Scientist: The target is glutathione S-transferase: MTDLFAYKILTKDQYDQLKADGAFKGAPVDLADGYIHMSTREQAAETAARHFAGQDHLVMLMVDLAPFGDALKWEESRGGALFPHLYGELPLSAVAGKVILRLDEQGRHLFPAGF

The starting binder is a nanobody: QLQLVESGGGLVQAGGSLRLSCTASGSADNMGWFRQGPGKEREFVAVIFFDDGSTYYVDSVKGRFTISRDNAKNTLYLQMNSLKSEDTAVYYCAAIVIPSFTPKRYWGKGTRVTVSS

Predicted structure:
């Protein structure tokens, strides 16, 4: 079993719903596209800047990819880079950890030191 | 190398109770329980996140099972009440350690719980 992880950025409300339901079915764009969009460690900051600009108190989940098997696909998206796409729900049991992303004075998201 | 040692499994009649323990050789960022019943895949049971103390349970055990911890002893507990035959499984302790925000998951060897009718 390979230790592979990806990162999913949620609004506070989406995270609260995940806690209540035990699984995340997808943000509106995920539902429209038919899979849950996630980012690598290297992609997460650009994802926040492009899709969550100005939104404070975001919840970034660290997601264990090991249990997903063929439901996890690495597919080209913006810029030709491969992004992890989950064809299915994201269960709370796959969440390895979480970090709150706050905005700095310039409106950019603060990522943890060493990220 | 985090090591996890489970204990507390055994044979119990339906409606009874058991308390599982899992002692970790060091600190973790979260810990939880999974189980694998006969002929079934391993399934999530409960988790506790150590940053805020929040807990989550699979629906089938809500109200019957309680996860808790003793940080001084690096020990995770699962109190299992109102046990049903469907709870029969090998129960596995799991822990997540997040050095530099790159998570690693560790598993114990498991402890068997058998619920007789």
């Amino acid at each position: 079993m390979t230790d592979l992880f990806a990162y999913k950025i949620l609004t506070k409300d989406q995270y609260d719903q995940l806690k209540a339901d035990g699984a995340f079915k997808g943000a509106p764009v995920d539902l429209a596209d038919g899979y849950i969009h996630m980012s690598t460690r290297e992609q997460a900051a650009e994802t926040a800047a492009r899709h969550f600009a100005g939104q404070d108190h975001l919840v970034m989940l660290m997601v264990d990819l090991a249990p997903f098997g063929d439901a996890l696909k690495w597919e080209e998206s913006r810029g030709g880079a491969l992004f992890p796409h989950l064809y299915g729900e994201l269960p709370l049991s796959a969440v390895a950890g979480k970090v709150i992303l706050r905005l700095d004075e310039q409106g950019r998201h603060l990522f943890p030191a060493g990220f | 190398q985090l090591q996890l040692v489970e204990s507390g499994g055994g044979l119990v009649q339906a409606g009874g109770s058991l308390r599982l323990s899992c002692t970790a050789s060091g600190s973790a960022d979260n810990m939880g329980w999974f189980r694998q019943g006969p002929g079934k895949e391993r399934e999530f049971v409960a988790v506790i996140f150590f940053d805020d103390g929040s807990t989550y349970y699979v629906d089938s055990v809500k109200g019957r099972f309680t996860i808790s911890r003793d940080n001084a002893k690096n020990t995770l507990y699962l109190q299992m009440n109102s046990l049903k035959s469907e709870d029969t499984a090998v129960y596995y302790c799991a822990a997540i350690v997040i050095p530099s925000f790159t998570p690693k998951r560790y598993w114990g060897k498991g402890t068997r719980v058998t619920v007789s009718s």

How does it sit, numbering each chain sequentially?

Colleague: The structures are computed, and every binding outcome is inferred from them rather than measured. The binder's Ile96, Ile98, Phe101 and Pro103 cover a largely nonpolar target surface that includes Phe5, Met62, Ala96 and Phe115. Binder Asp51 and Asp52 form salt bridges with target Lys98, and binder Arg105 forms one with target Asp64.

Scientist: The first round changes the binder's aspartate 52 to tryptophan and isoleucine 98 to glutamate. The originals touch target Lys98 and Met62, respectively. Which direction does binding move?

Colleague: Downward, in the prediction, and no reliable pose emerges. Removing a salt bridge and putting charge against methionine could both hurt, but their effects can't be separated.

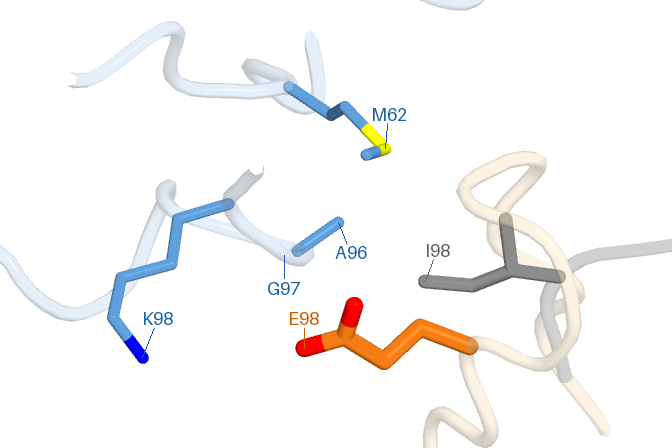
Isoleucine 98 to glutamate near target Met62, with the old side chain gray, the new one orange and target residues blue. Dashes in these pictures mark polar contacts in a single prediction; the text goes by what most predictions agree on, which may be fewer bonds.

Scientist: Binder Tyr56 rests against target Lys19 and Leu92. Is binding preserved with tyrosine 56 to asparagine?

Colleague: No, predicted binding is reduced. The variant's placement is uncertain, but a small polar amide probably can't replace the ring's broad surface.

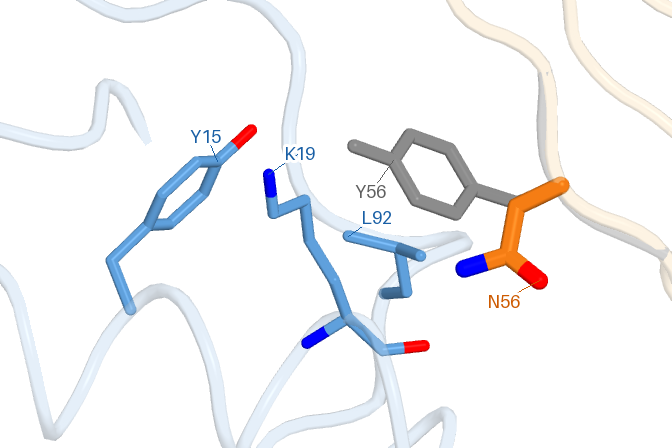
Tyrosine 56 to asparagine, overlaid on the earlier pose beside target Tyr15, Lys19 and Leu92.

Scientist: Binder Ile96 touches target Ala96. Should I expect isoleucine 96 to leucine to boost binding?

Colleague: No, expect a decline. There is no dependable pose to inspect. Since both side chains are equally large and nonpolar, shape may matter here.

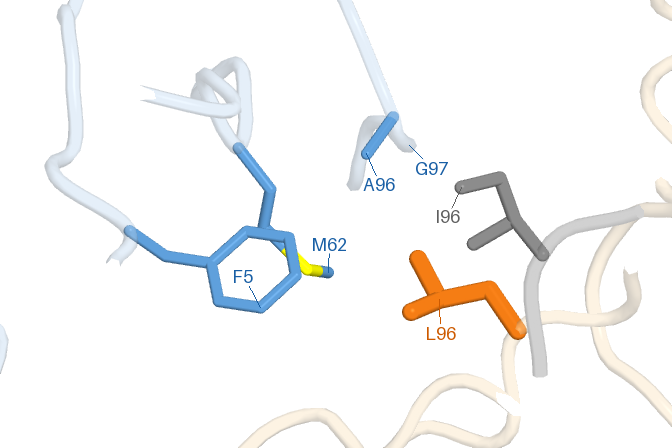
Isoleucine 96 to leucine near target Phe5, Met62 and Ala96.

Scientist: Binder Lys104 only grazes target Phe5. Say we change lysine 104 to tryptophan. Gain, loss, or no real change?

Colleague: A predicted loss. The bulky ring may be hard to accommodate, though without a trustworthy pose that is a guess.

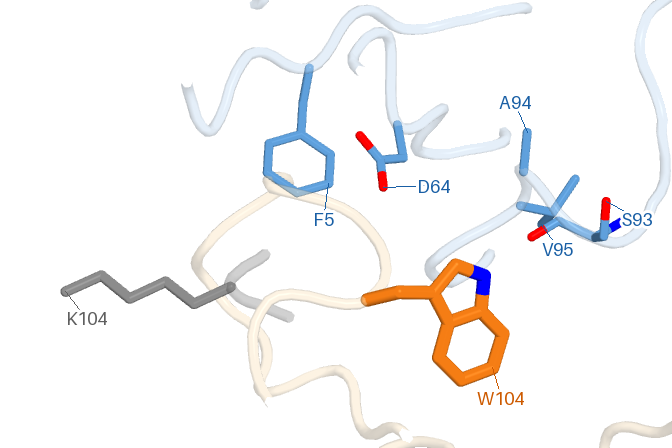
Lysine 104 to tryptophan, overlaid on the earlier pose near target Phe5 and Asp64.

Scientist: The backbone of binder Ser100 hydrogen-bonds to target Arg41. Should serine 100 to glutamate be avoided?

Colleague: Not necessarily; it's predicted to be neutral, so serine stays. Glutamate keeps the backbone bond without forming a salt bridge, which may explain why its charge adds nothing. Elsewhere, binder Tyr56 gains contact with target Ser93, while binder Phe101 loses its backbone bond to target Arg41.

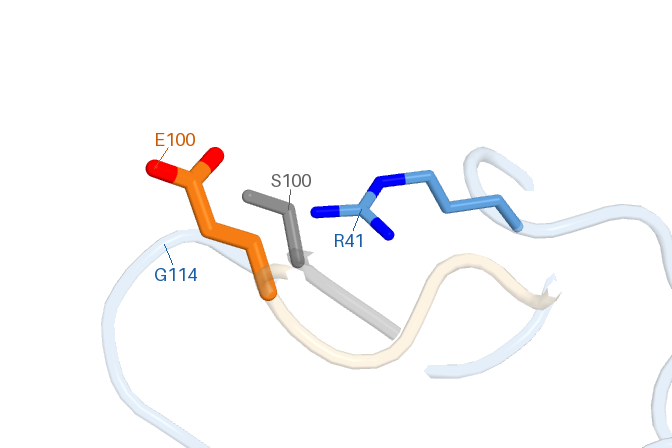
Serine 100 to glutamate beside target Arg41 and Gly114.

Scientist: Back to binder Ile96, against target Ala96. Which direction does binding move with isoleucine 96 to tyrosine?

Colleague: Sharply upward, by prediction, and this becomes the working design. Tyrosine still touches target Ala96, reaches Phe5 and Asp64, and hydrogen-bonds to that aspartate. A ring with a polar tip seems to suit this boundary between greasy and charged surface, even though binder Phe101 loses its backbone bond to target Arg41.

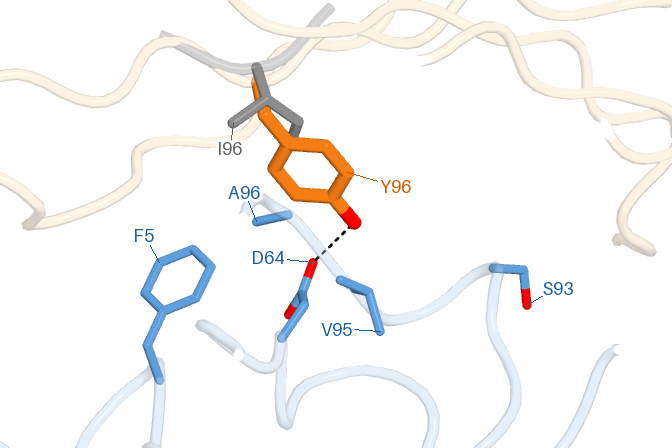
Isoleucine 96 to tyrosine among target Phe5, Asp64 and Ala96.

Scientist: Binder Asp51 and Arg105 pair with target Lys98 and Asp64, respectively. Is binding preserved with aspartate 51 to tyrosine plus arginine 105 to lysine?

Colleague: No, predicted binding is greatly reduced, and the pose is unresolved. Tyrosine removes a charge whereas lysine keeps one, so I suspect position 51, but this round doesn't isolate it.

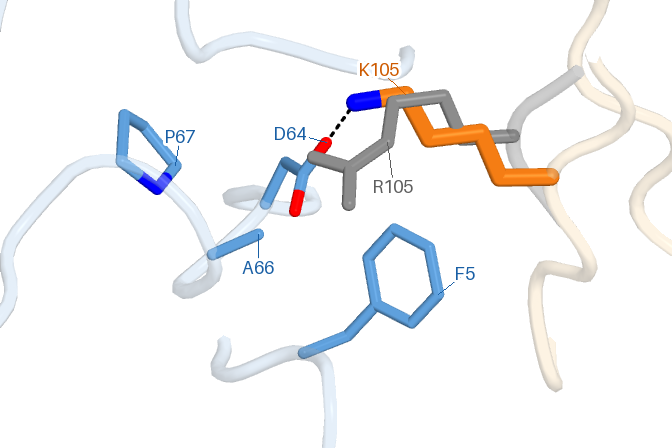
Arginine 105 to lysine near target Phe5 and Asp64.

Scientist: Binder Phe101 nestles among target Met62, Val99, Pro112 and Phe115, its backbone bonded to Tyr7. Binder Arg105 lies against target Asp64. Should I expect a boost from phenylalanine 101 to leucine plus arginine 105 to lysine?

Colleague: Yes, a boost is predicted, and both mutations join the working design. Leucine keeps those contacts, and lysine keeps the salt bridge with less packing. Leucine may fit the nonpolar pocket more comfortably, but the contacts don't explain the gain, and neither mutation can claim it alone.

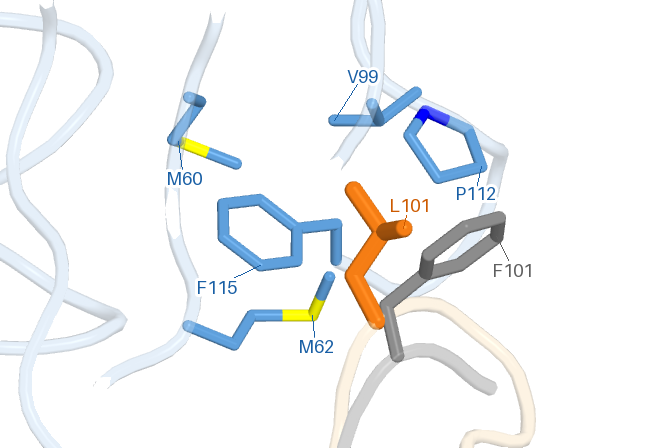
Phenylalanine 101 to leucine among target Met62, Val99, Pro112 and Phe115.

Scientist: Say we change the binder's aspartate 51 to glutamate, at its salt bridge with target Lys98. Gain, loss, or no real change?

Colleague: A computed loss. The bridge survives, but binder Phe49 loses contact with target Leu92. The longer side chain may nudge the neighboring surfaces apart.

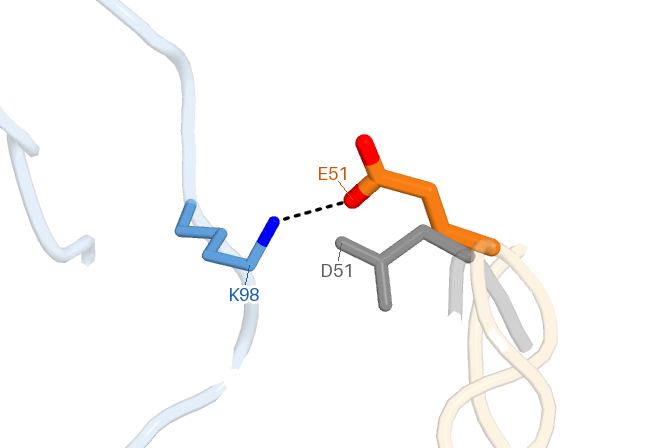
Aspartate 51 to glutamate beside target Lys98.

Scientist: Binder Ser100 now just brushes target Arg41, Ala113 and Phe115. Should serine 100 to asparagine be avoided?

Colleague: Not necessarily; modelled binding is about the same, and serine remains. Asparagine bonds to target Arg41 through its backbone, suggesting again that the side chain contributes little.

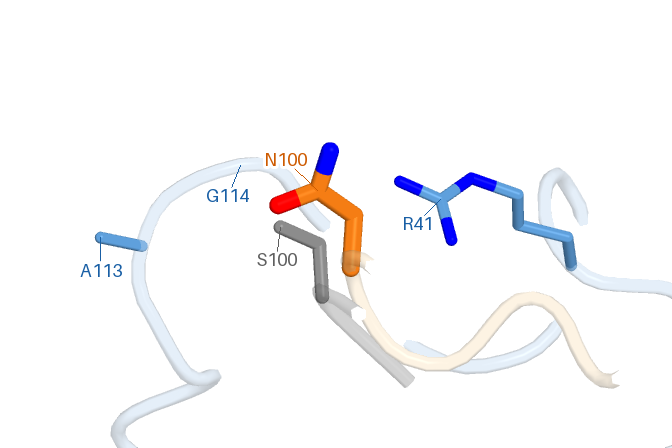
Serine 100 to asparagine near target Arg41, Ala113 and Gly114.

Scientist: Binder Thr102 hydrogen-bonds to target Arg41. Which way does binding move with threonine 102 to glutamine?

Colleague: Upward, in the prediction, so the working design takes it. Glutamine lies along target Arg41 and hydrogen-bonds to the backbone of Gly114. Its extra length probably brings that partner within reach.

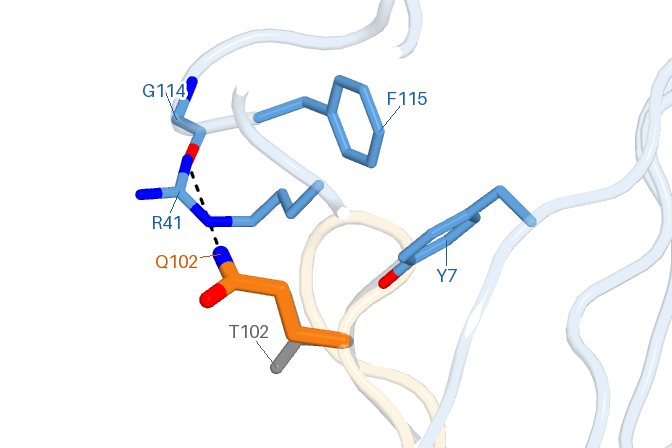
Threonine 102 to glutamine beside target Arg41 and Gly114.

Scientist: Binder Leu101 occupies the pocket of target Met62, Val99, Pro112 and Phe115, with a backbone bond to Tyr7. Is binding preserved with leucine 101 to isoleucine?

Colleague: No, it's predicted to fall steeply. Isoleucine touches target Arg41, Pro112 and Phe115 but loses Met62, Val99 and the Tyr7 bond. Binder Ser100 loses a bond to target Ala113, and binder Gln102 lets go of target Arg41 and Gly114. Branching next to the backbone probably unseats the loop.

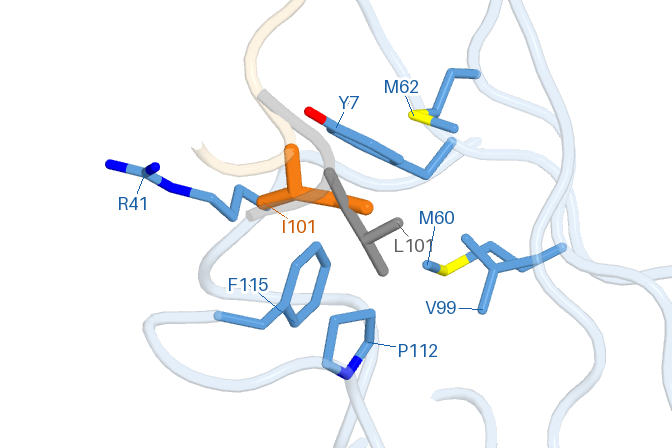
Leucine 101 to isoleucine among target Tyr7, Arg41, Met62 and Phe115.

Scientist: In that same pocket, should I expect leucine 101 to methionine to boost binding?

Colleague: No, expect a large decline. Methionine keeps the same partners and backbone bond, so the contacts don't account for it. Perhaps its flexible, unbranched chain fills the space less snugly.

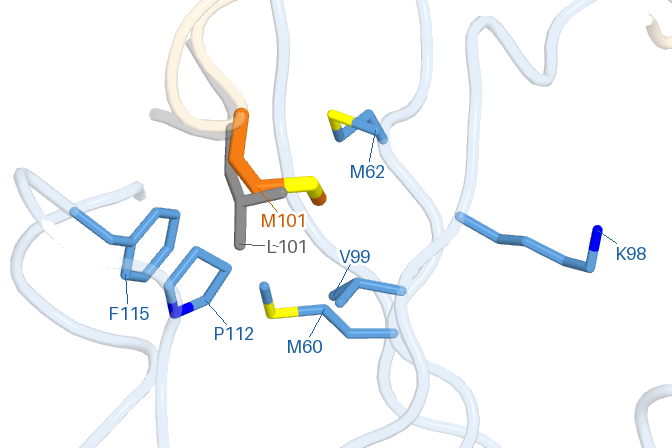
Leucine 101 to methionine among target Met62, Val99, Pro112 and Phe115.

Scientist: Binder Tyr56 now rests on target Gly22 and Leu92. Say we change tyrosine 56 to leucine. Gain, loss, or no real change?

Colleague: A large predicted loss. Leucine keeps target Leu92 but trades Gly22 for Ser93. Taken with the asparagine result, this suggests the site needs tyrosine's reach or flat shape, beyond simple greasiness.

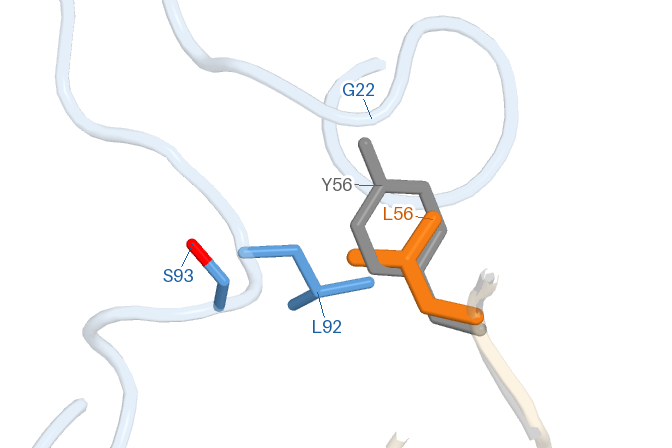
Tyrosine 56 to leucine near target Gly22, Leu92 and Ser93.

Scientist: Binder Phe49 covers target Leu92 and Val95. Should phenylalanine 49 to glutamate be avoided?

Colleague: Yes, computed binding drops. Glutamate hydrogen-bonds to target Tyr15 and pairs with Lys98, but binder Asp52 loses its own bridge to that lysine. The binder apparently gives up nonpolar packing while merely exchanging one salt bridge for another.

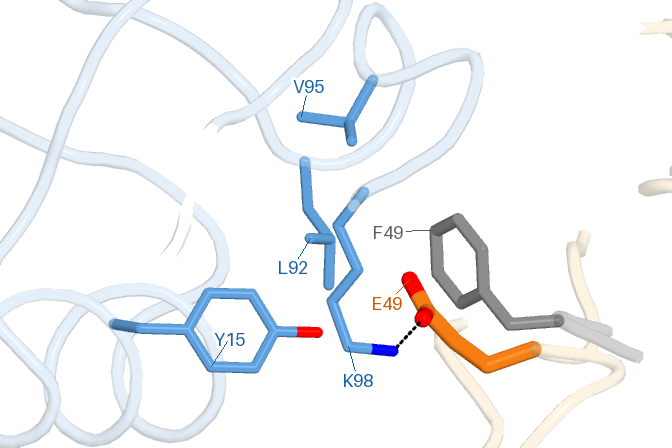
Phenylalanine 49 to glutamate among target Tyr15, Leu92, Val95 and Lys98.

Scientist: Binder Gln102 contacts target Arg41 and bonds to Gly114. Which direction does binding move with glutamine 102 to tyrosine?

Colleague: Far downward, as modelled. Tyrosine retains target Arg41 but loses the Gly114 bond, and binder Pro103 leaves target Ala96. Binder Ser100 and Leu101 gain backbone bonds to target Arg41, so the ring may shift the loop into a less favorable seat.

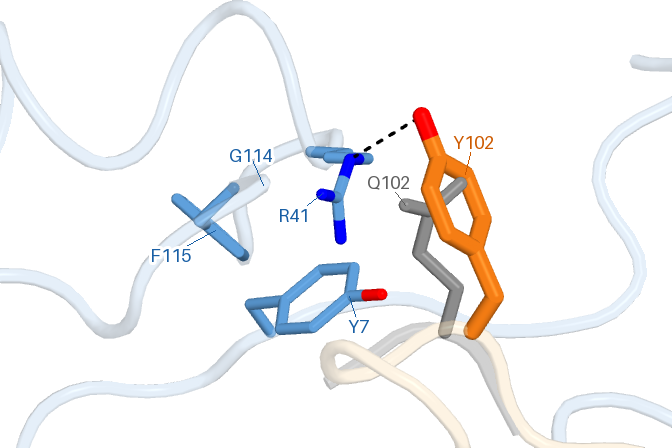
Glutamine 102 to tyrosine beside target Arg41 and Gly114.

Scientist: Binder Leu101 fills its pocket by target Val99 and Phe115, while binder Pro103 touches target Phe5, Met62 and Ala96. Is binding preserved with leucine 101 to tyrosine plus proline 103 to alanine?

Colleague: No, predicted binding is much weaker, with no convincing pose. Tyrosine might crowd the pocket, and alanine might loosen the loop; either or both could be responsible.

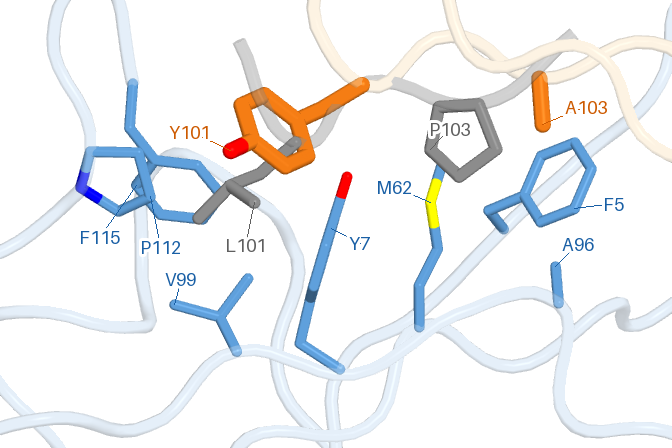
Leucine 101 to tyrosine and proline 103 to alanine near target Phe5, Met62 and Phe115.

Scientist: Which design comes out best overall?

Colleague: The one carrying Tyr96, Leu101, Gln102 and Lys105: QLQLVESGGGLVQAGGSLRLSCTASGSADNMGWFRQGPGKEREFVAVIFFDDGSTYYVDSVKGRFTISRDNAKNTLYLQMNSLKSEDTAVYYCAAYVIPSLQPKKYWGKGTRVTVSS

It is predicted to bind far better than the start, with a confidently modelled interface.

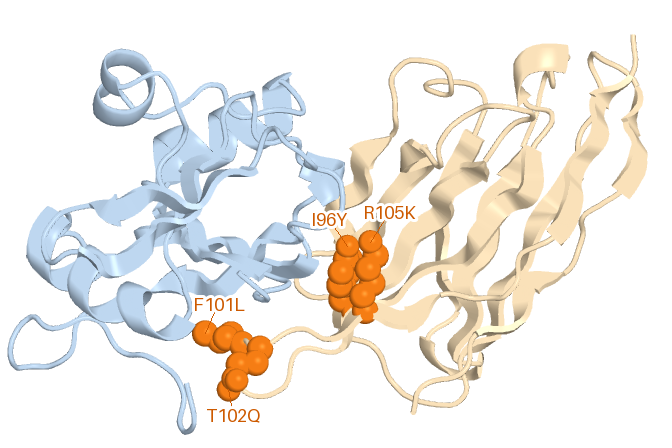
The final complex, with the target pale blue, the binder pale orange and side chains that differ from the start as orange spheres.

Scientist: So what does this target want from a binder?

Colleague: The predictions favor close nonpolar packing bordered by well-placed polar groups. On the binder, that means tyrosine at 96 to pack and reach target Asp64, leucine in the pocket at 101, and glutamine at 102 to reach the target's backbone. They also favor aromatic rings at 49 and 56 and the shorter acid, aspartate, at 51. Binder Asp52, Ile98, Pro103 and Lys105 supply further salt bridges and packing, though no round isolates them, while position 100 tolerates both polar replacements tried.

The predictions argue against trading packing for charge, or placing bulky rings at 102 and 104. Even conservative swaps deserve caution: leucine at 96, glutamate at 51, and isoleucine or methionine at 101 all lower expected binding.